# Shaping a nanobody against a Dabb family protein

The starting design is a 125-residue nanobody whose three binding loops, CDR1 to CDR3, lie against the helices of a Dabb family protein from Microbacteriaceae, with CDR3 reaching in to the strands. All structures and binding effects here are predictions, and nothing has been measured.

Target: MLKHIVTWKMNGETAADRAQQAGEVAAALRGMEGKIPQLKHLEVHVNELDGYDNWDVALITEFADADALAEYVVHPAHQEVVSIVKARSAGRAGVDATV

Starting nanobody: QVQLQESGGGLVQPGGSLRLSCAASGLTSFFPLMGWFRQAPGKEREFVAMILSRGRITDYADSVKGRFTISRDNGKNTVYLQMDSLKPEDTAVYYCAARELGPWDDYRDEDFDSWGQGTQVTVSS

Predicted structure:
């Protein structure tokens, strides 16, 4: 299985704005559940502890392989979330690893 | 650093065919966007065709639909443009272009950041 792990930093000017954006992004990510056949595991977390310069949202996903990930990338449900995240993101970091 | 090398340009009669090639090196992304643009003398560079990683998504300018086919060699990061039923208005310098994309980039944004030197295609009687 291929793990696709992503974190985002929200672009809002205040902590309250970034917290709202994180909630919106998390809801959009969770909304992919059951819509994309290649997406075998979906786990979304919003950061809860302050004072450590943590990023705001984490996504943990699993796919059968890189071809399955490529099908997910072009899936309409994923592309709608890309638009939502792009509007709210100040940064992205990711890891892809086979487990 | 991405480097792009075009080949296959030349002189052809109207109704003829050419196949352009673009060899890419330095691509590291899982999901590269590659495409073709063209520029005729005195005109702005215009989009011709694009292909997304593994050939799942292709798009064409309206003026070339049904005549041009973009394709990709799976193992070599080489992109082809098969040009059939060529017309004098297809005369231009053809440029290969590339952009590395990740899974969370919007591939519908047509911002290419790597370009080849171009290859001349001339269609004349």

Numbering runs sequentially along each chain, without an antibody scheme. The binder's Trp104 hydrogen-bonds to the target's His4 and fills a pocket formed by Trp8, Leu29, Leu59, His78, Val81, Val82 and Arg92. CDR1 and CDR2 cover the target's helix from Ala66 to Val74.

Each step applies substitutions to the current lead, the best binder so far, and is judged against it.

## CDR3 and its neighbouring loops

Problem 1. The binder's Asp105 and Asp109 form salt bridges with the target's Arg92 and Lys86. Its Asp106 grazes the Gln79 helix, and Tyr107 rests on target Val74 and Gln79. Is there a binding penalty from D105I, D106E, Y107L and D109F?

Solution. Yes, a large predicted one, with no reliable pose. Removing both charge pairs may contribute.

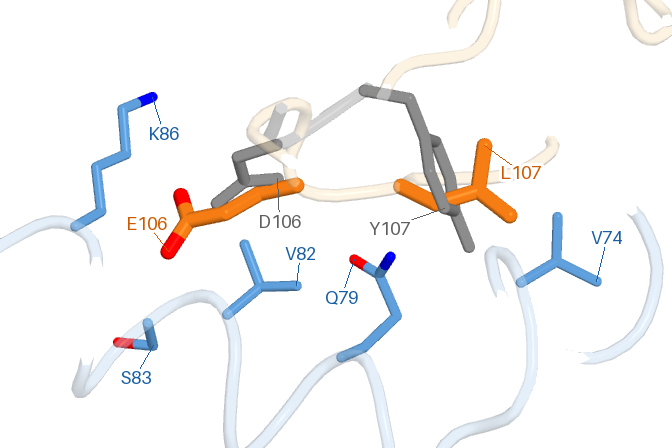
Y107L and D106E near Val74, Gln79 and Lys86, with old side chains gray, new ones orange and target residues blue. Here and below, any dashes link polar atoms that lie close in one sampled model; some don't hold up in repeat predictions, and the text doesn't count them.

Problem 2. The binder's Phe30 lies on target Ala66, Leu69 and Ala70, and Phe31 on Val73 and Val74. Should you prioritize F30L, F31W, D105R and Y107F?

Solution. No, predicted binding falls sharply and the placement becomes uncertain. Arg105 could be repelled by the target's Arg92, though its effect is not isolated.

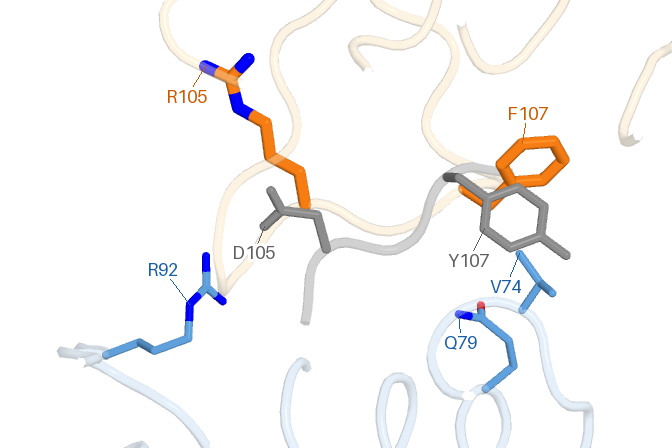
Y107F and D105R overlaid near the target's Val74, Gln79 and Arg92.

Problem 3. The binder's Pro103 sits against target His4 and Val73. What would you expect from P103F alone?

Solution. Expect much weaker binding, with no dependable pose. In this design, proline may hold the loop in shape, or the larger ring may not fit.

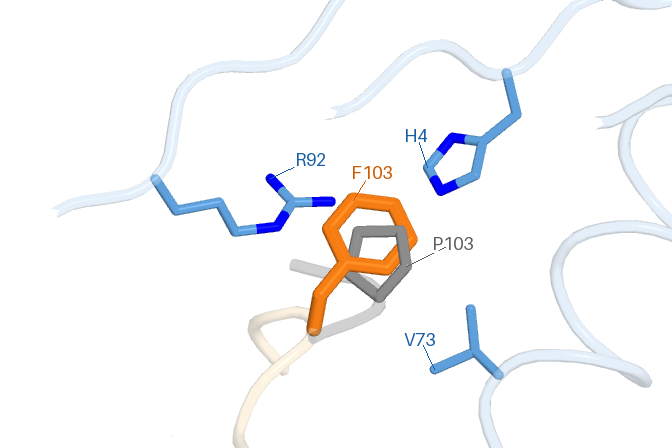
P103F beside the target's His4, Val73 and Arg92.

Problem 4. The binder's Ile57 leans on target Val74. Does I57F carry a penalty?

Solution. None; it is a predicted bonus, and this becomes the current lead. Phe57 keeps that contact, perhaps covering the valine better. The binder's Leu52 now reaches target Ala70 as Phe30 leaves it, and Asp105 trades its salt bridge for a backbone hydrogen bond to target Gln79.

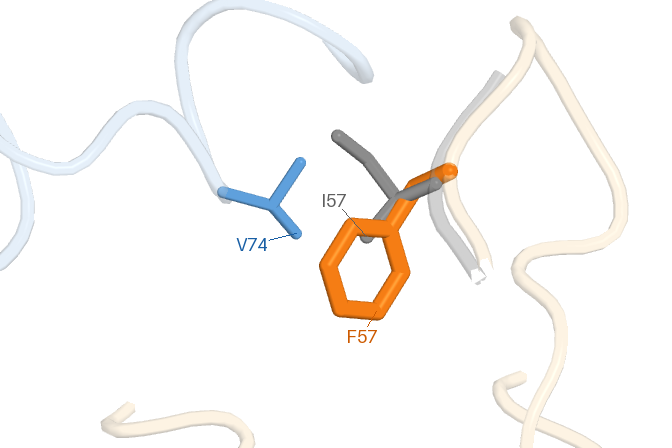
I57F overlaid at the target's Val74.

Problem 5. The binder's Trp104 fills the pocket, Asp106 skims the Gln79 helix and Tyr107 lies on target Val74 and Gln79. Do W104F, D106H and Y107H deserve priority?

Solution. No, modelled binding drops steeply, with no trustworthy pose. Phenylalanine is smaller than tryptophan and lacks its hydrogen-bonding ring nitrogen, a plausible part of the loss.

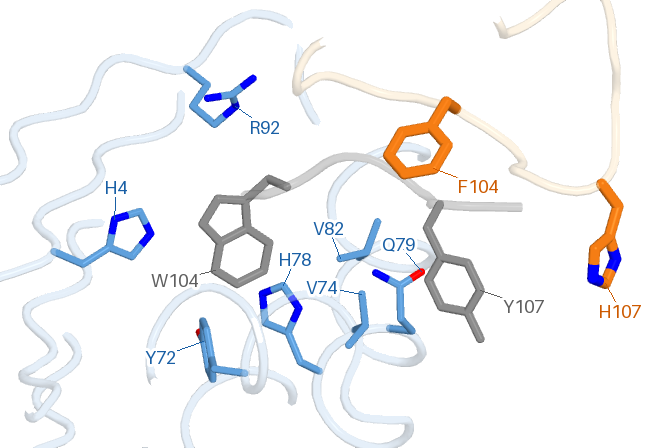
W104F and Y107H overlaid near the target's His4, His78 and Gln79.

## CDR2 and the helix beneath it

Problem 6. The binder's Arg54 touches target Ala66 and pairs with Asp67, Arg56 now only brushes Glu71, and Phe57 covers Val74. Its Pro32 has no lasting contact. What should P32Y, R54Y, R56S and F57L do?

Solution. Expect roughly unchanged binding, so the current lead stays. Tyr54 lies on target Ala66 and Asp67, Ser56 hydrogen-bonds to Glu71, and Leu57 retains Val74. The new bonds may offset the lost salt bridge.

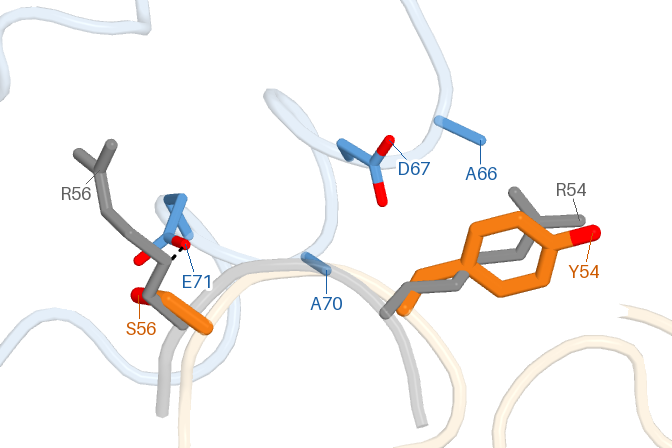
R54Y and R56S along the target's Ala66, Asp67 and Glu71.

Problem 7. The binder's Leu52 touches target Ala70, Gly55 skirts Asp67 and Glu71, and the Asp105 backbone bonds to Gln79. Any penalty from L52V, G55Q and D105F?

Solution. Yes, a heavy one is predicted, and no convincing pose emerges. Valine may be too short, or the loop may need glycine's flexibility.

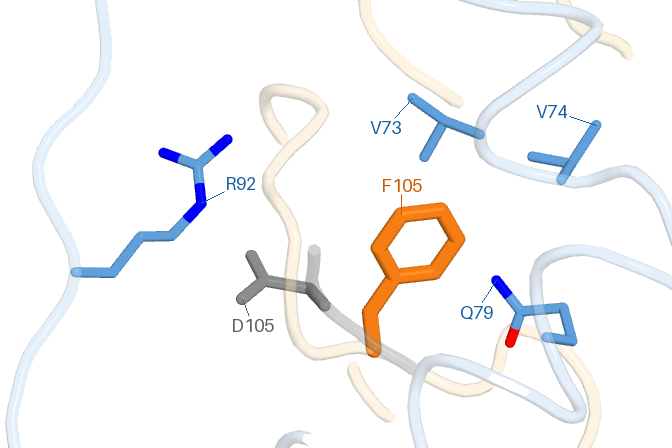
D105F near the target's Gln79 and Arg92.

Problem 8. The binder's Phe30 now rests on target Ala66, and Pro103 on His4, with Gly55 and Asp105 as before. Would you prioritize F30Y, G55E, P103A and D105E?

Solution. No, computed binding is far weaker and the pose is unresolved. Glu55 would bring negative charge near the target's acidic Asp67 and Glu71, one possible cause.

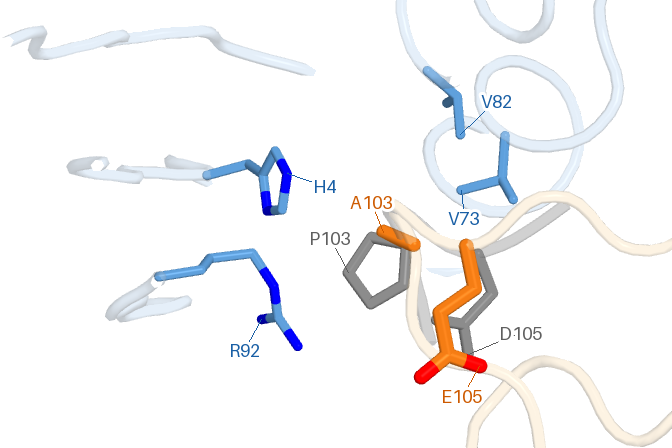
P103A and D105E near the target's His4, Val73 and Arg92.

Problem 9. The binder's Leu52, Arg54 and Gly55 face the target's Ala66 to Glu71 stretch, while Tyr107 touches Val74 and Gln79. What follows from L52E, R54F, G55A and Y107L?

Solution. Expect much weaker binding, without a settled pose. Glu52 puts charge at a nonpolar contact. Every variant replacing Gly55 also fares poorly, although none changes it alone.

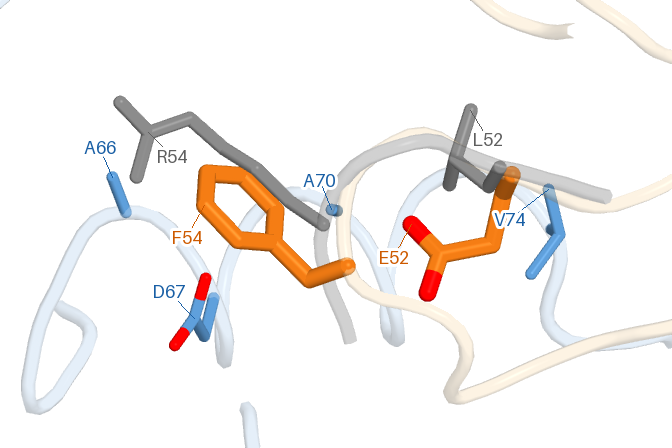
R54F and L52E overlaid near the target's Asp67, Ala70 and Val74.

## The surface around the target's Val73

Problem 10. The binder's Phe31 lies on target Ala70 and Val73, and Pro103 on His4. Its Pro32 and Met34 make no steady contact. Is there a cost to F31L, P32Y, M34I and P103F?

Solution. None; predicted binding improves, and all four carry forward. Leu31 keeps the old contacts, Phe103 spans target His4, Leu69 and Val73, and Tyr32 and Ile34 stay clear. The binder's Leu52 gains target Val74 and Leu101 gains Val73, while Arg54 loses its salt bridge. Since P103F hurt in step 3, its surroundings seem to matter: the smaller Leu31 may make room.

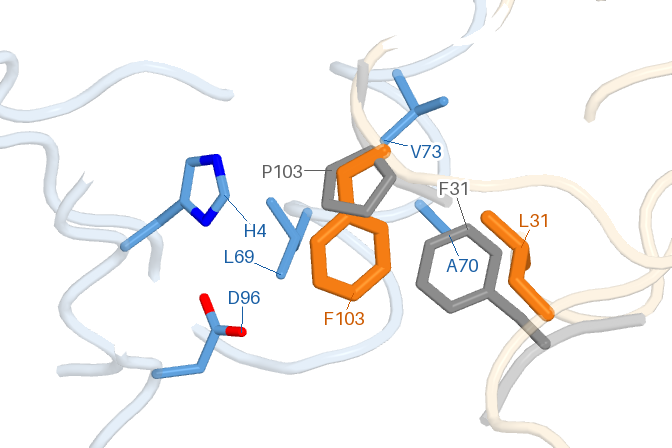
P103F and F31L around the target's His4, Leu69, Ala70 and Val73.

Problem 11. The binder's Arg56 now holds target Glu71 by a salt bridge and a backbone hydrogen bond. Its Phe103 spans target His4, Leu69 and Val73, and Tyr107 lies on Val74 and Gln79, with a backbone bond to the latter. Should you prioritize R56S, F103P and Y107V?

Solution. Yes, predicted binding rises, making this the current lead. Ser56 hydrogen-bonds to target Glu71 through side chain and backbone, Val107 preserves the tyrosine's contacts, and Arg54 regains Asp67. Pro103 touches only His4, so the gain may reflect a better-seated loop, though no substitution can be singled out.

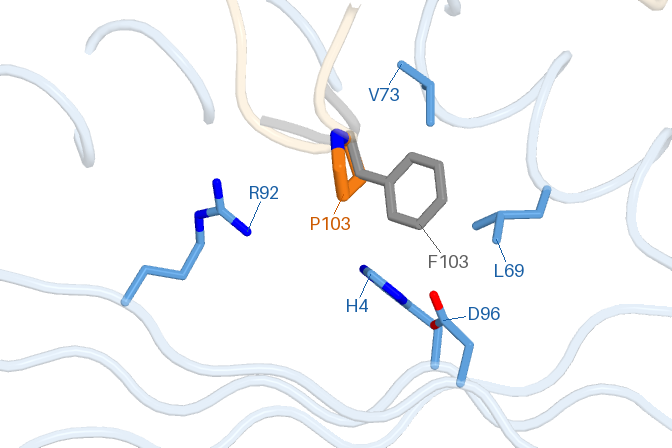
F103P beside the target's His4, Leu69 and Val73.

Problem 12. The binder's Leu31, Leu52 and Leu101 together cover target Ala70, Val73 and Val74. What would you expect from L31Q, L52M and L101I?

Solution. Expect far weaker binding. Gln31 only grazes target Ala70, Met52 keeps just Val74, and Ile101 loses Val73. Leucine's nonpolar, branched shape probably suits this patch better.

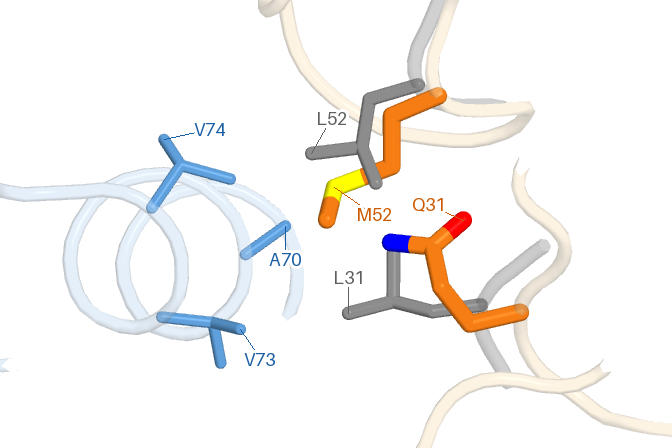
L52M and L31Q over the target's Ala70, Val73 and Val74.

Problem 13. The binder's Leu52 and Leu101 cover that patch, Ser56 bonds to target Glu71, and Trp104 occupies the pocket. Any penalty from L52M, S56V, L101E and W104F?

Solution. Yes, a large one in the prediction. Phe104 stays in the pocket but loses the bond to target His4 and contact with Val81, Val82 and Arg92. Val56 keeps only its backbone bond, Met52 leaves target Ala70, and Glu101 hardly reaches Val73. These losses probably add up.

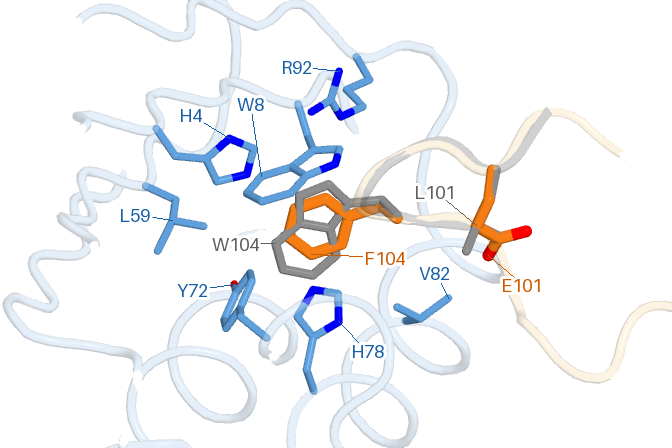
W104F and L101E, with the target's His4, Trp8, Leu59 and His78.

## The pocket rim and the loops around it

Problem 14. The binder's Leu31 touches target Ala70 and Val73, Arg54 holds Asp67 and Ala70, Gly102 brushes Val73, and Pro103 meets His4. Are L31I, R54W, G102L and P103L worth prioritizing?

Solution. No, predicted binding falls a long way. With no reliable pose, contacts cannot explain why.

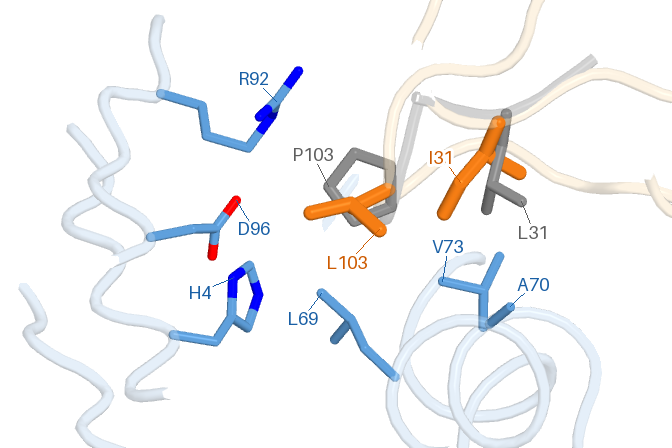
P103L and L31I near the target's His4, Ala70 and Val73.

Problem 15. The binder's Gly102 and Pro103 lead into the pocket past target Val73 and His4, and its Asp105 backbone bonds to Gln79. What do you expect of G102M, P103Y and D105Y?

Solution. Expect much weaker binding. Tyr103 adds target Val73 and Arg92, Tyr105 keeps the backbone bond, and Met102 finds no partner. The binder's Trp104, however, loses its His4 bond and Trp8 contact, suggesting that bulky neighbours unseat it.

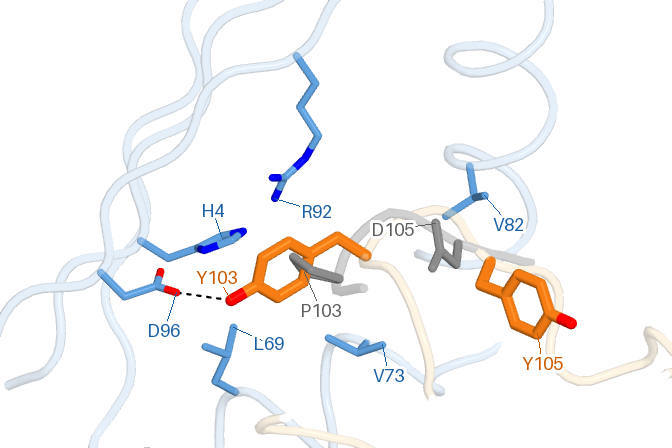
P103Y and D105Y near the target's His4, Val73 and Arg92.

Problem 16. The binder's Ser56 bonds to target Glu71, while Phe57 and Val107 share Val74, and Val107 also holds Gln79. Do S56G, F57L and V107Y bring a penalty?

Solution. Yes, a large computed one. Gly56 gives up the Glu71 bonds, Leu57 keeps Val74, and Tyr107 retains its packing but not the backbone bond. The binder's Arg54, Leu101 and Pro103 also lose partners. Leu57 and Tyr107 were tolerated earlier, so suspicion falls on Gly56 or the combination.

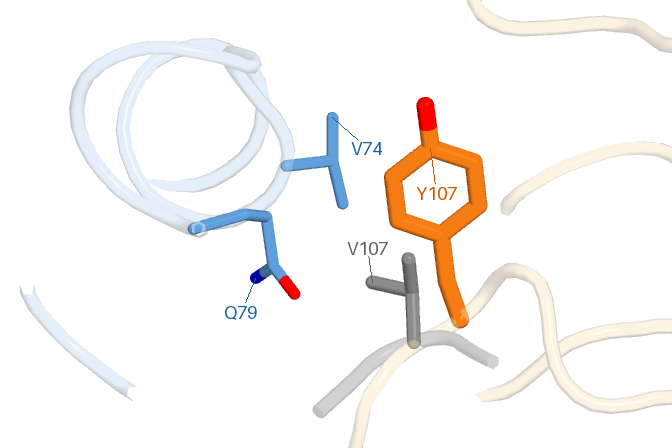
V107Y against the target's Val74 and Gln79.

Problem 17. The binder's Leu52 covers target Ala70 and Val74, Gly102 skims Val73, and Val107 holds Val74 and Gln79. Should L52Y, G102D and V107T get priority?

Solution. No, modelled binding is far weaker. Asp102 gains a salt bridge to target Arg92, but Tyr52 leaves Ala70, Thr107 leaves Val74 and Leu101 leaves Val73. The binder's Asp105 also loses its backbone bond. The charge pair apparently cannot repay these losses.

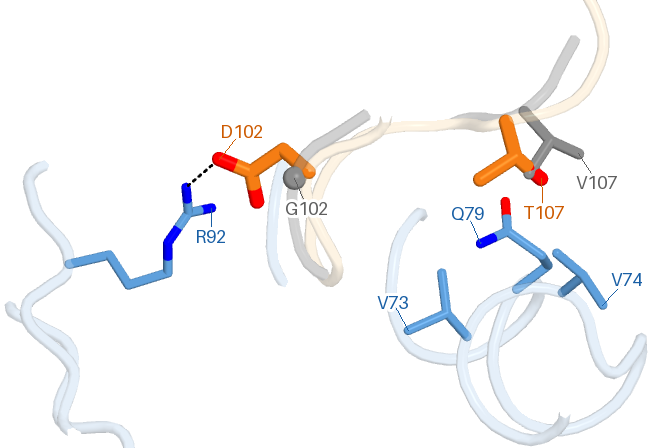
V107T and G102D near the target's Val74, Gln79 and Arg92.

## What this target wants

The best design comes from step 11 and is predicted to bind far better than the start, in a confidently modelled pose. It carries F31L, P32Y, M34I, R56S, I57F and Y107V.

Final nanobody: QVQLQESGGGLVQPGGSLRLSCAASGLTSFLYLIGWFRQAPGKEREFVAMILSRGSFTDYADSVKGRFTISRDNGKNTVYLQMDSLKPEDTAVYYCAARELGPWDDVRDEDFDSWGQGTQVTVSS

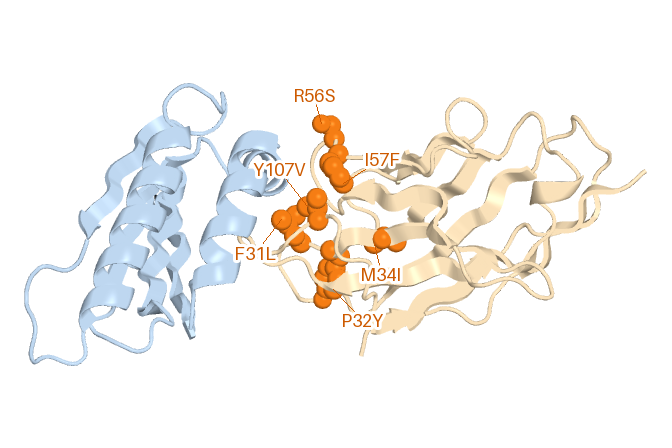
The final complex, with the target pale blue, the binder pale orange and side chains that differ from the start as orange spheres.

The predictions favor Trp104 as the binder's anchor, filling the pocket and bonding to target His4. Beside it they favor Gly102 and Pro103, although Phe103 is tolerated in one setting.

They also favor nonpolar cover of the target's helix from Ala66 to Val74, supplied by Phe30, Leu31, Leu52, Phe57, Leu101 and Val107. At the edges, the binder's Arg54 pairs with target Asp67, Ser56 bonds to Glu71, and the backbones of Asp105 and Val107 hold Gln79. The starting salt bridges to target Arg92 and Lys86 appear dispensable.

The predictions disfavor shrinking Trp104, crowding its neighbours, replacing Gly55 and putting polar side chains on the nonpolar patch. Most of these warnings come from combined substitutions, so they are less certain for any one position.